# Nanobody variants against a viral glutaredoxin domain-containing protein

Our target is a viral glutaredoxin domain-containing protein: MKKSRFKGNTLIGGKLNNIGVNKDLFLIYGASSCPNCEAVKKLLNSKDMQFVYKSFGQDYELQELTDLGVTSRSIPQVFVMGEGNVLKHIGGLMEVVRFLKDS

Our starting nanobody, numbered sequentially along its chain, is: EVQLVESGGGLVQPGRSLTLSCAASGFTFPIPLMGWYRQAPGKQRELVAAIDSGTTTYADSVKGRFTISRDNAKNSIYLQMNSLRPEDTALYYCAAVETRTGRLYWGQGTQVTVSS

This is the structural model for those sequences.
Amino acid sequence: MKKSRFKGNTLIGGKLNNIGVNKDLFLIYGASSCPNCEAVKKLLNSKDMQFVYKSFGQDYELQELTDLGVTSRSIPQVFVMGEGNVLKHIGGLMEVVRFLKDS
Amino acid sequence: EVQLVESGGGLVQPGRSLTLSCAASGFTFPIPLMGWYRQAPGKQRELVAAIDSGTTTYADSVKGRFTISRDNAKNSIYLQMNSLRPEDTALYYCAAVETRTGRLYWGQGTQVTVSS
């Protein structure tokens, strides 16, 4: 594994990034006419991260988010799929920004 | 009991093709999101392709060469791998998300080796 989830520099002779980031799949629960949802897609694309986008009323019902333990009604709600046994709930736009900086 | 069973791996020469299959069983239907990951020796597991209700995404390294597809009647996904390269050598895993629970399921993997 690349260096884990530490935020920090690896230094001597090389530029660090603690890039322990796998090329994980992001799952975005959004809706049409959602500026923050578009911002998340643009952000992930700019980092060459892959995602599946689900649009409310077309690709999911509210119950699906409730089943996943989401109590907020804000969108987007973003998850990441990796090596674990449970989807990791990231949150909305700002949480995705933070997740990608810390990865 | 939930199971994902991969098949179709093997040894092939560069430039050739393979089709991987993954059959899912034991899920409460429907299972909307499935995909393929791979792990090469000494590397971390990475996404190859995913499919959700007909929407697909691919890792940049395989775009234009690999195609994911799904047969809902058989609860199966496939990965058509064309123009194989030595760097595609890896253990390929099927993955599925049961979105009603957030549970992730992984298969045991099928080996693809691309070598002269």

Every structure and change in binding we discuss comes from computation, and none has been measured.

## 1. Ala96→Trp/Arg100→Phe

We begin in the binder's CDR3, where Ala96 grazes target Met81 and Arg100 grazes target Asp67. The result is a large predicted loss, so the start remains our working design. No reliable pose emerges. Tryptophan may be too bulky here, but we cannot separate the two mutations.

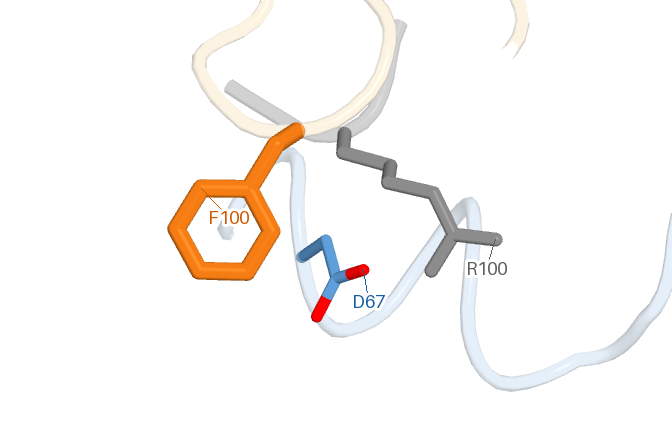
Arg100→Phe is overlaid on the earlier pose near target Asp67, with the old side chain gray, the new orange and the target blue. Here and below, any dashes link polar atoms that lie close in one sampled model; a bond that most other predictions lack is treated as absent in the text.

## 2. Thr99→Ser/Gly102→Ile

Binder Thr99 touches and hydrogen-bonds to target Glu64, while Gly102 pairs backbones with target Leu87. The calculation strongly disfavors this design and cannot place it with confidence. Perhaps the loop accommodates a branched residue poorly at 102, or misses threonine's packing.

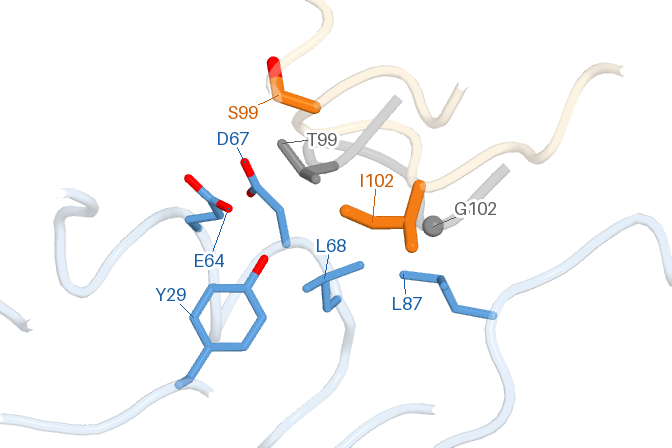
Thr99→Ser/Gly102→Ile is overlaid on the earlier pose near target Glu64, Leu68 and Leu87.

## 3. Leu104→Ile

Binder Leu104 lies against target Met81, Asn85, Val86 and Leu87, sharing a backbone hydrogen bond with Asn85. Its isomer is predicted to bind much more tightly, and this becomes the working design. Isoleucine keeps the same partners, while binder Trp106 loses target Gly82. The contacts don't explain the gain, though a closer shape match might.

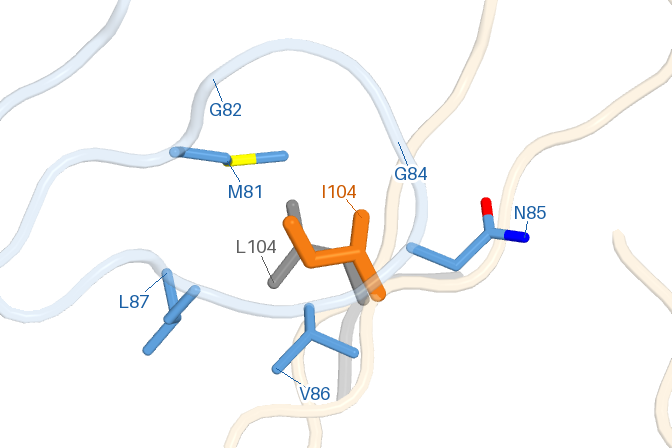
Leu104→Ile appears beside target Met81, Asn85, Val86 and Leu87.

## 4. Thr55→Ile/Gly102→Arg

Thr55, in the binder's CDR2, has no consistent partner, and Gly102 offers only its backbone bond to target Leu87. Predicted affinity increases, and both mutations carry forward.

In a shifted pose, Ile55 meets target Val52, Lys54 and Asp59. Arg102 keeps the backbone bond and rests against target Leu68 and Phe79. Binder Ser53 gains a hydrogen bond to target Lys54, while framework residues Tyr37 and Leu47 lose bonds to the target's backbone. Added packing at either mutated site plausibly outweighs those losses.

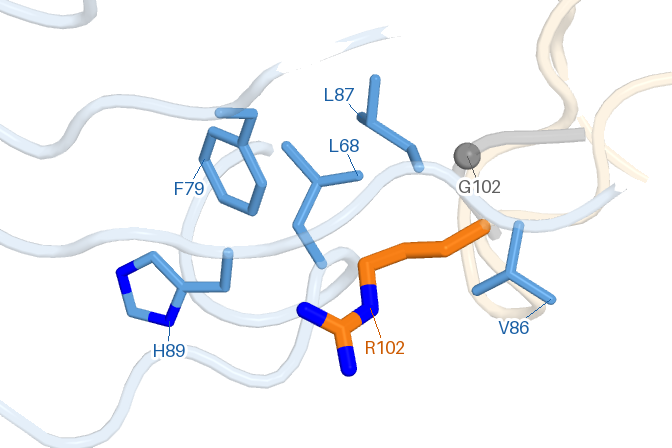
Gly102→Arg appears beside target Leu68, Phe79 and Leu87.

## 5. Arg102→Asp

Now the binder's arginine against target Leu68 and Phe79 becomes acidic. This design is predicted to bind far worse, and arginine stays. With no dependable pose, we can only infer that aspartate is too short and polar for those hydrophobic neighbors.

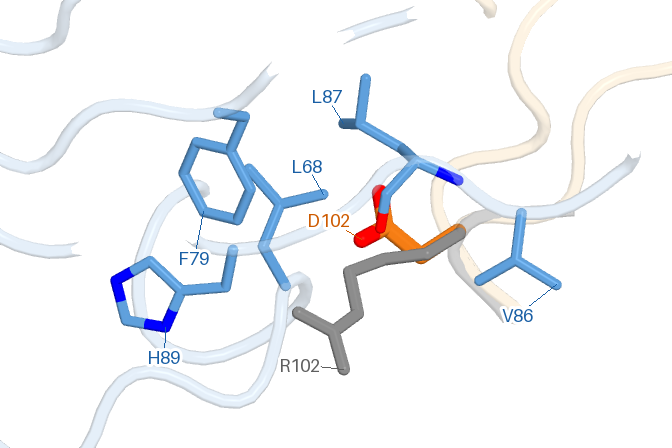
Arg102→Asp is overlaid on the earlier pose near target Leu68, Phe79 and Leu87.

## 6. Ala50→Glu/Arg100→Thr

Binder Ala50 touches target Leu25, and Arg100 holds target Asp67 through packing, a salt bridge and a backbone bond. Predicted affinity decreases sharply, so neither mutation stays. The pose is uncertain, but a charge beside hydrophobic Leu25 is one plausible cost.

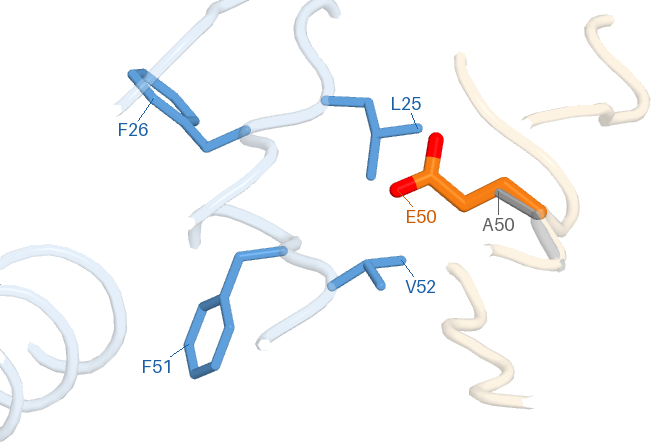
Ala50→Glu is overlaid on the earlier pose near target Leu25 and Val52.

## 7. Arg102→Trp

We return to binder Arg102, beside target Leu68, Phe79 and Leu87. Tryptophan brings a large predicted loss and is dropped. No convincing pose remains. Hydrophobicity alone seems insufficient: a rigid ring may not fit where a slender, flexible chain does.

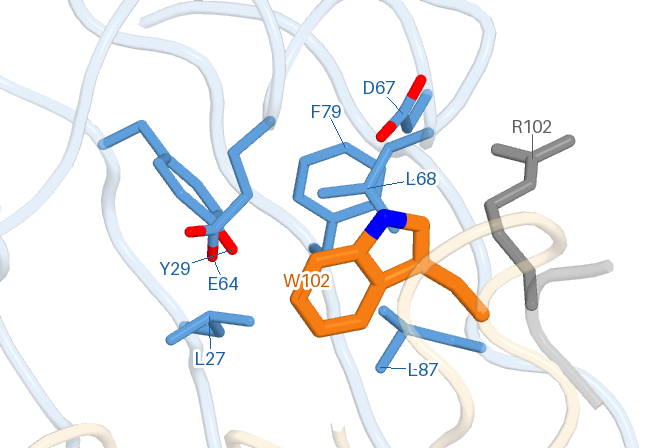
Arg102→Trp is overlaid on the earlier pose near target Tyr29, Leu68 and Phe79.

## 8. Ile55→Lys/Thr57→Tyr

Binder Ile55 contacts target Val52, Lys54 and Asp59, while Thr57 hydrogen-bonds to target Gln50 and the Phe51 backbone. The pair is predicted to bind much more weakly and is set aside.

Notice that Lys55 forms a salt bridge with target Asp59, and Tyr57 reaches target Val52 and the Tyr53 backbone. But the pose shifts, separating binder Ala50 from target Leu25 and breaking Ser53's bond to target Lys54. The new contacts apparently cannot replace the old.

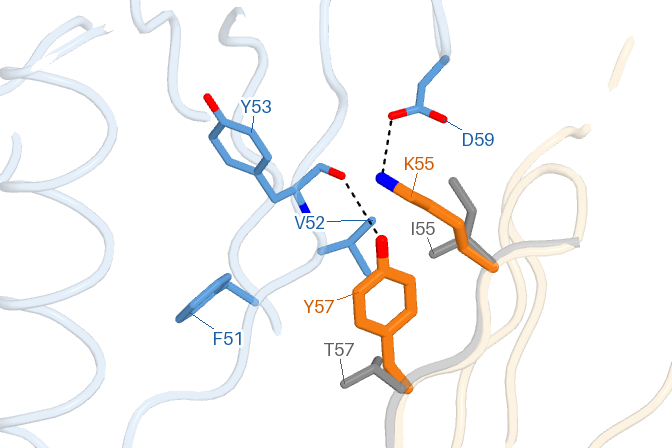
Ile55→Lys/Thr57→Tyr appears near target Val52, Tyr53 and Asp59, with the old binder overlaid on the new pose.

## 9. Tyr58→Gln/Arg100→Ile

Binder Tyr58 only brushes target Gln50, whereas Arg100 has its salt bridge to target Asp67. Predicted affinity is essentially unchanged, and the working design stands. Gln58 remains peripheral, and Ile100 preserves the packing and backbone bond with Asp67, suggesting that the salt bridge is dispensable.

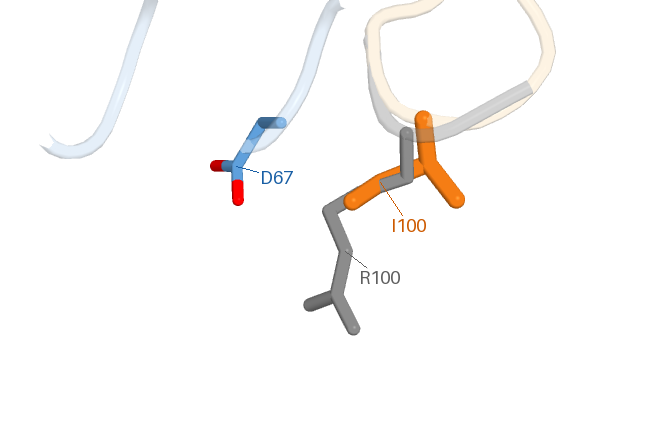
Arg100→Ile appears beside target Asp67.

## 10. Thr57→Ala/Arg103→Val

Binder Thr57 bonds to target Gln50 and Phe51, and Arg103 hardly reaches target Asn85. The calculation has no clear preference, so we keep neither. Both replacements make only glancing contact. Binder Asp60 gains a hydrogen bond to target Gln50, and Tyr93 meets target Leu16, which may compensate.

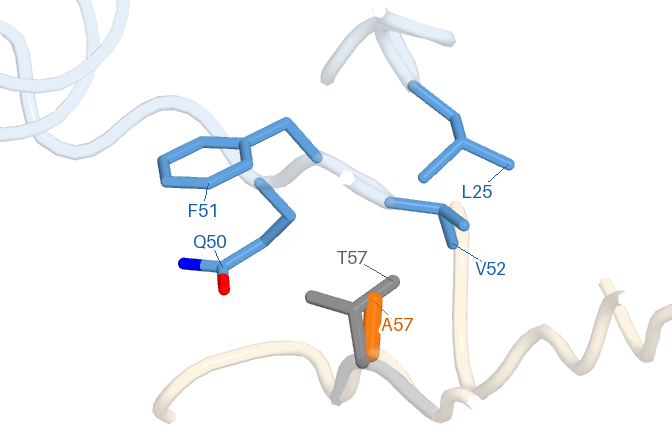
Thr57→Ala appears near target Gln50 and Phe51, with the old binder overlaid on the new pose.

## 11. Thr99→Leu/Arg103→Phe

Binder Thr99 now just skims target Asp67 and Leu68, as Arg103 does target Asn85. This design is predicted to bind about equally well and is not adopted. Leu99 settles against target Glu64, Asp67 and Leu68, and Phe103 against target Val86, so more contact need not mean a predicted gain.

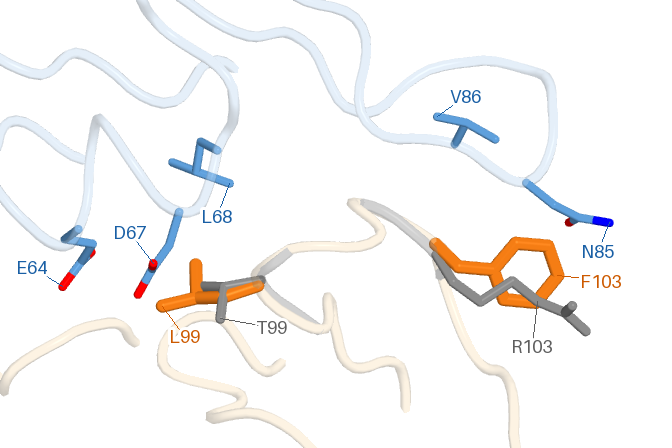
Thr99→Leu/Arg103→Phe appears near target Asp67, Leu68 and Val86, with the old binder overlaid on the new pose.

## 12. Asp52→Ala/Thr99→Leu

Binder Asp52 forms a salt bridge with target Lys54 but also sits near the target's negative Glu64. Thr99 still skims target Asp67 and Leu68. We get a predicted gain, and both mutations join the working design.

The pose shifts, with Ala52 against Lys54 and Leu99 against Asp67 and Leu68. Binder Pro30 reaches target Glu64, and Ser53 bonds to the target's Asp59 backbone, although Arg100 loses its backbone bond. Relief of charge repulsion is a reasonable inference, but neither mutation is tested alone.

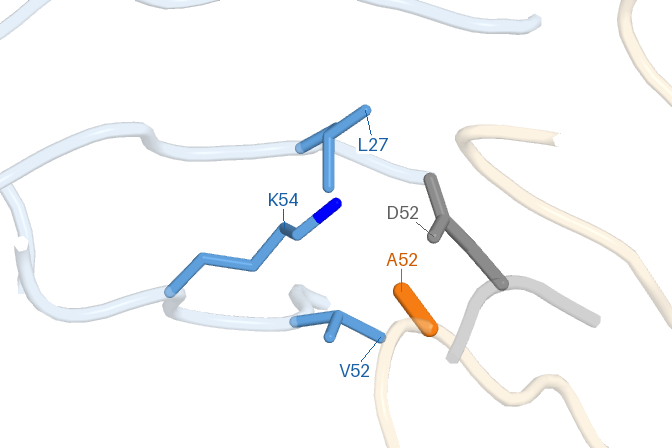
Asp52→Ala appears beside target Leu27, Val52 and Lys54.

## 13. Ser53→Gly/Arg102→Gly

Binder Ser53 hydrogen-bonds to target Lys54 and Asp59. Arg102, besides packing, now bonds to the backbones of target Leu68 and Leu87. Removing both side chains is strongly disfavored by the calculation, so both stay. The variant has no trustworthy pose; lost contacts and floppier loops could each contribute.

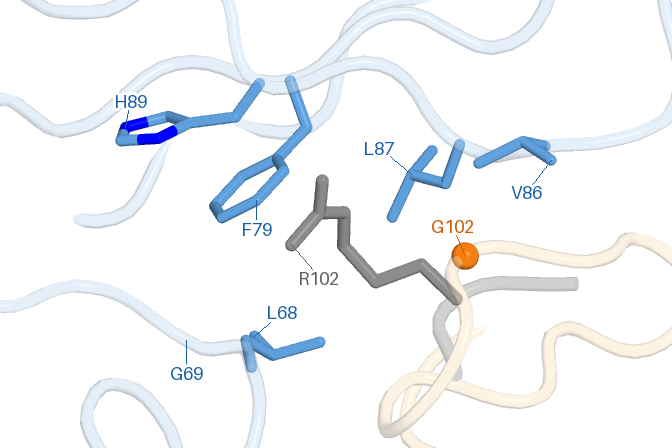
Arg102→Gly is overlaid on the earlier pose near target Leu68, Phe79 and Leu87.

## 14. Val97→Met

Binder Val97 rests on target Leu87. With methionine, predicted affinity decreases steeply, and we retain valine. Met97 still touches Leu87, but binder Arg102 loses a hydrogen bond there, Ile104 loses target Val86, and Pro30 loses target Glu64. The longer chain probably disturbs the surrounding fit.

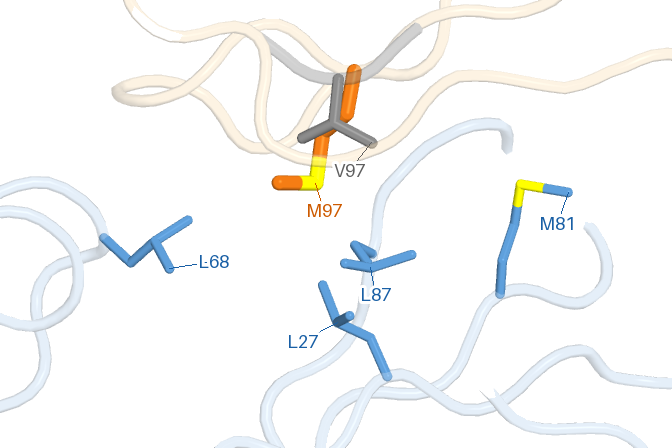
Val97→Met appears beside target Leu27, Met81 and Leu87.

## 15. Ile104→Tyr

Binder Ile104 contacts target Met81, Asn85 and Val86. The tyrosine design is predicted to bind worse, so isoleucine remains. Tyr104 keeps those partners, but binder Arg102 loses some of its hold on target Leu87, and Trp106 leaves Met81. The ring may crowd its neighbors.

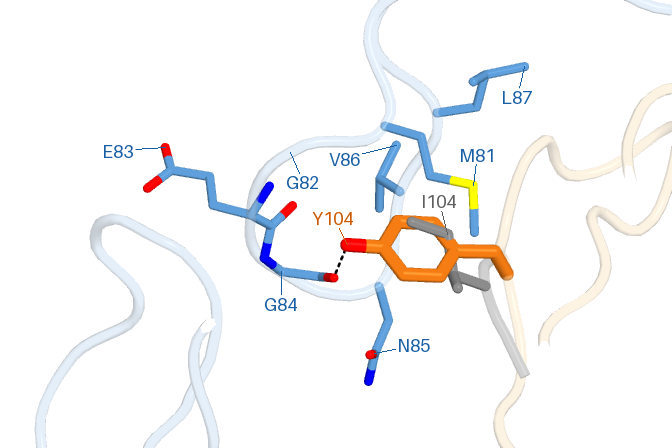
Ile104→Tyr appears beside target Met81, Asn85, Val86 and Leu87.

## 16. Ala50→Tyr/Ile55→His

Binder Ala50 now lightly brushes target Leu25 and Val52, while Ile55 lies against target Val52 and Asp59. A predicted loss leaves the working design in place. Tyr50 reaches target Leu25 and Met81, and His55 trades packing for a hydrogen bond to Asp59. Meanwhile, binder Trp106 loses Met81 and Ser53 its bond to target Lys54, so either mutation may cost more than it adds.

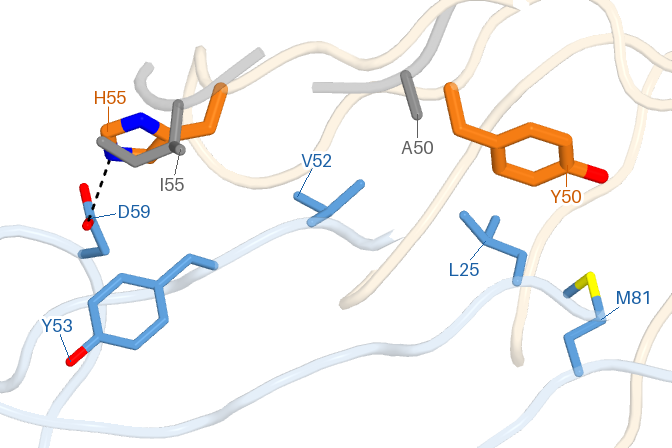
Ala50→Tyr/Ile55→His appears beside target Leu25, Val52, Asp59 and Met81.

## 17. Arg103→Ser/Ile104→Thr

Binder Arg103 grazes target Asn85 and Val86, while Ile104 sits against both and target Met81. This design is predicted to bind far more weakly and is not kept. Its pose is unresolved. Threonine is branched like isoleucine but may be too small and polar, though Ser103 could also matter.

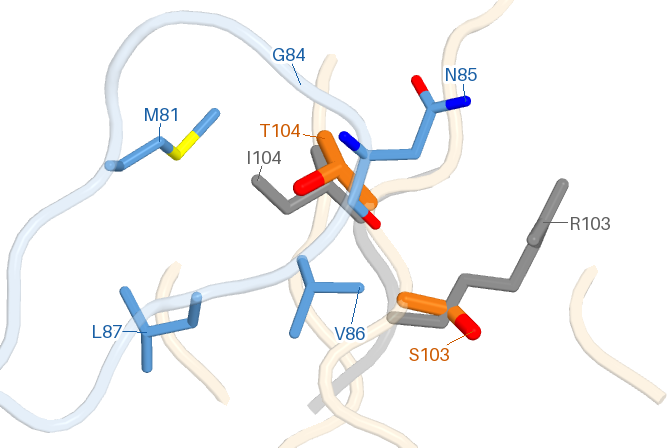
Arg103→Ser/Ile104→Thr is overlaid on the earlier pose near target Met81, Asn85 and Val86.

## What this target asks of a binder

Design 12 is the best overall, carrying Asp52→Ala/Thr55→Ile/Thr99→Leu/Gly102→Arg/Leu104→Ile. It is predicted to bind far better than the start, with a confidently modelled interface.

Its sequence is: EVQLVESGGGLVQPGRSLTLSCAASGFTFPIPLMGWYRQAPGKQRELVAAIASGITTYADSVKGRFTISRDNAKNSIYLQMNSLRPEDTALYYCAAVELRTRRIYWGQGTQVTVSS

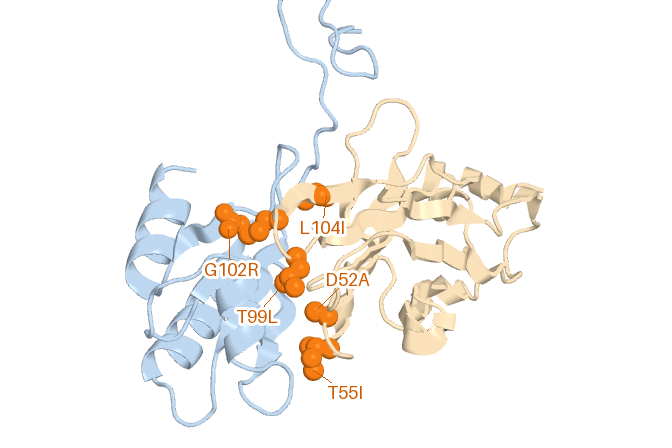
The final complex shows the target pale blue, the binder pale orange, and side chains that differ from the start as orange spheres.

So what do the predictions favor? In the binder's CDR3, they favor compact, branched hydrophobic residues: Val97 on target Leu87, and Ile104 on target Met81, Asn85 and Val86. At 102 they favor long, flexible arginine across target Leu68 and Phe79. Backbone bonds to target Asn85 and Leu87 anchor this loop.

In CDR2, where the evidence comes from paired mutations, they favor small residues at 50 and 52, hydrogen-bonding serine at 53, and isoleucine at 55 against target Val52 and Asp59. Binder Leu33, Tyr37, Arg45, Leu47 and Trp106 supply further packing, though none is varied. Positions 58, 100 and 103 appear more tolerant.

The predictions argue against aspartate or tryptophan at binder position 102, extra bulk at 97 or 104, and, less certainly, acidic residues at 50 or 52. Above all, they disfavor new contacts that displace the ones already carrying the interface.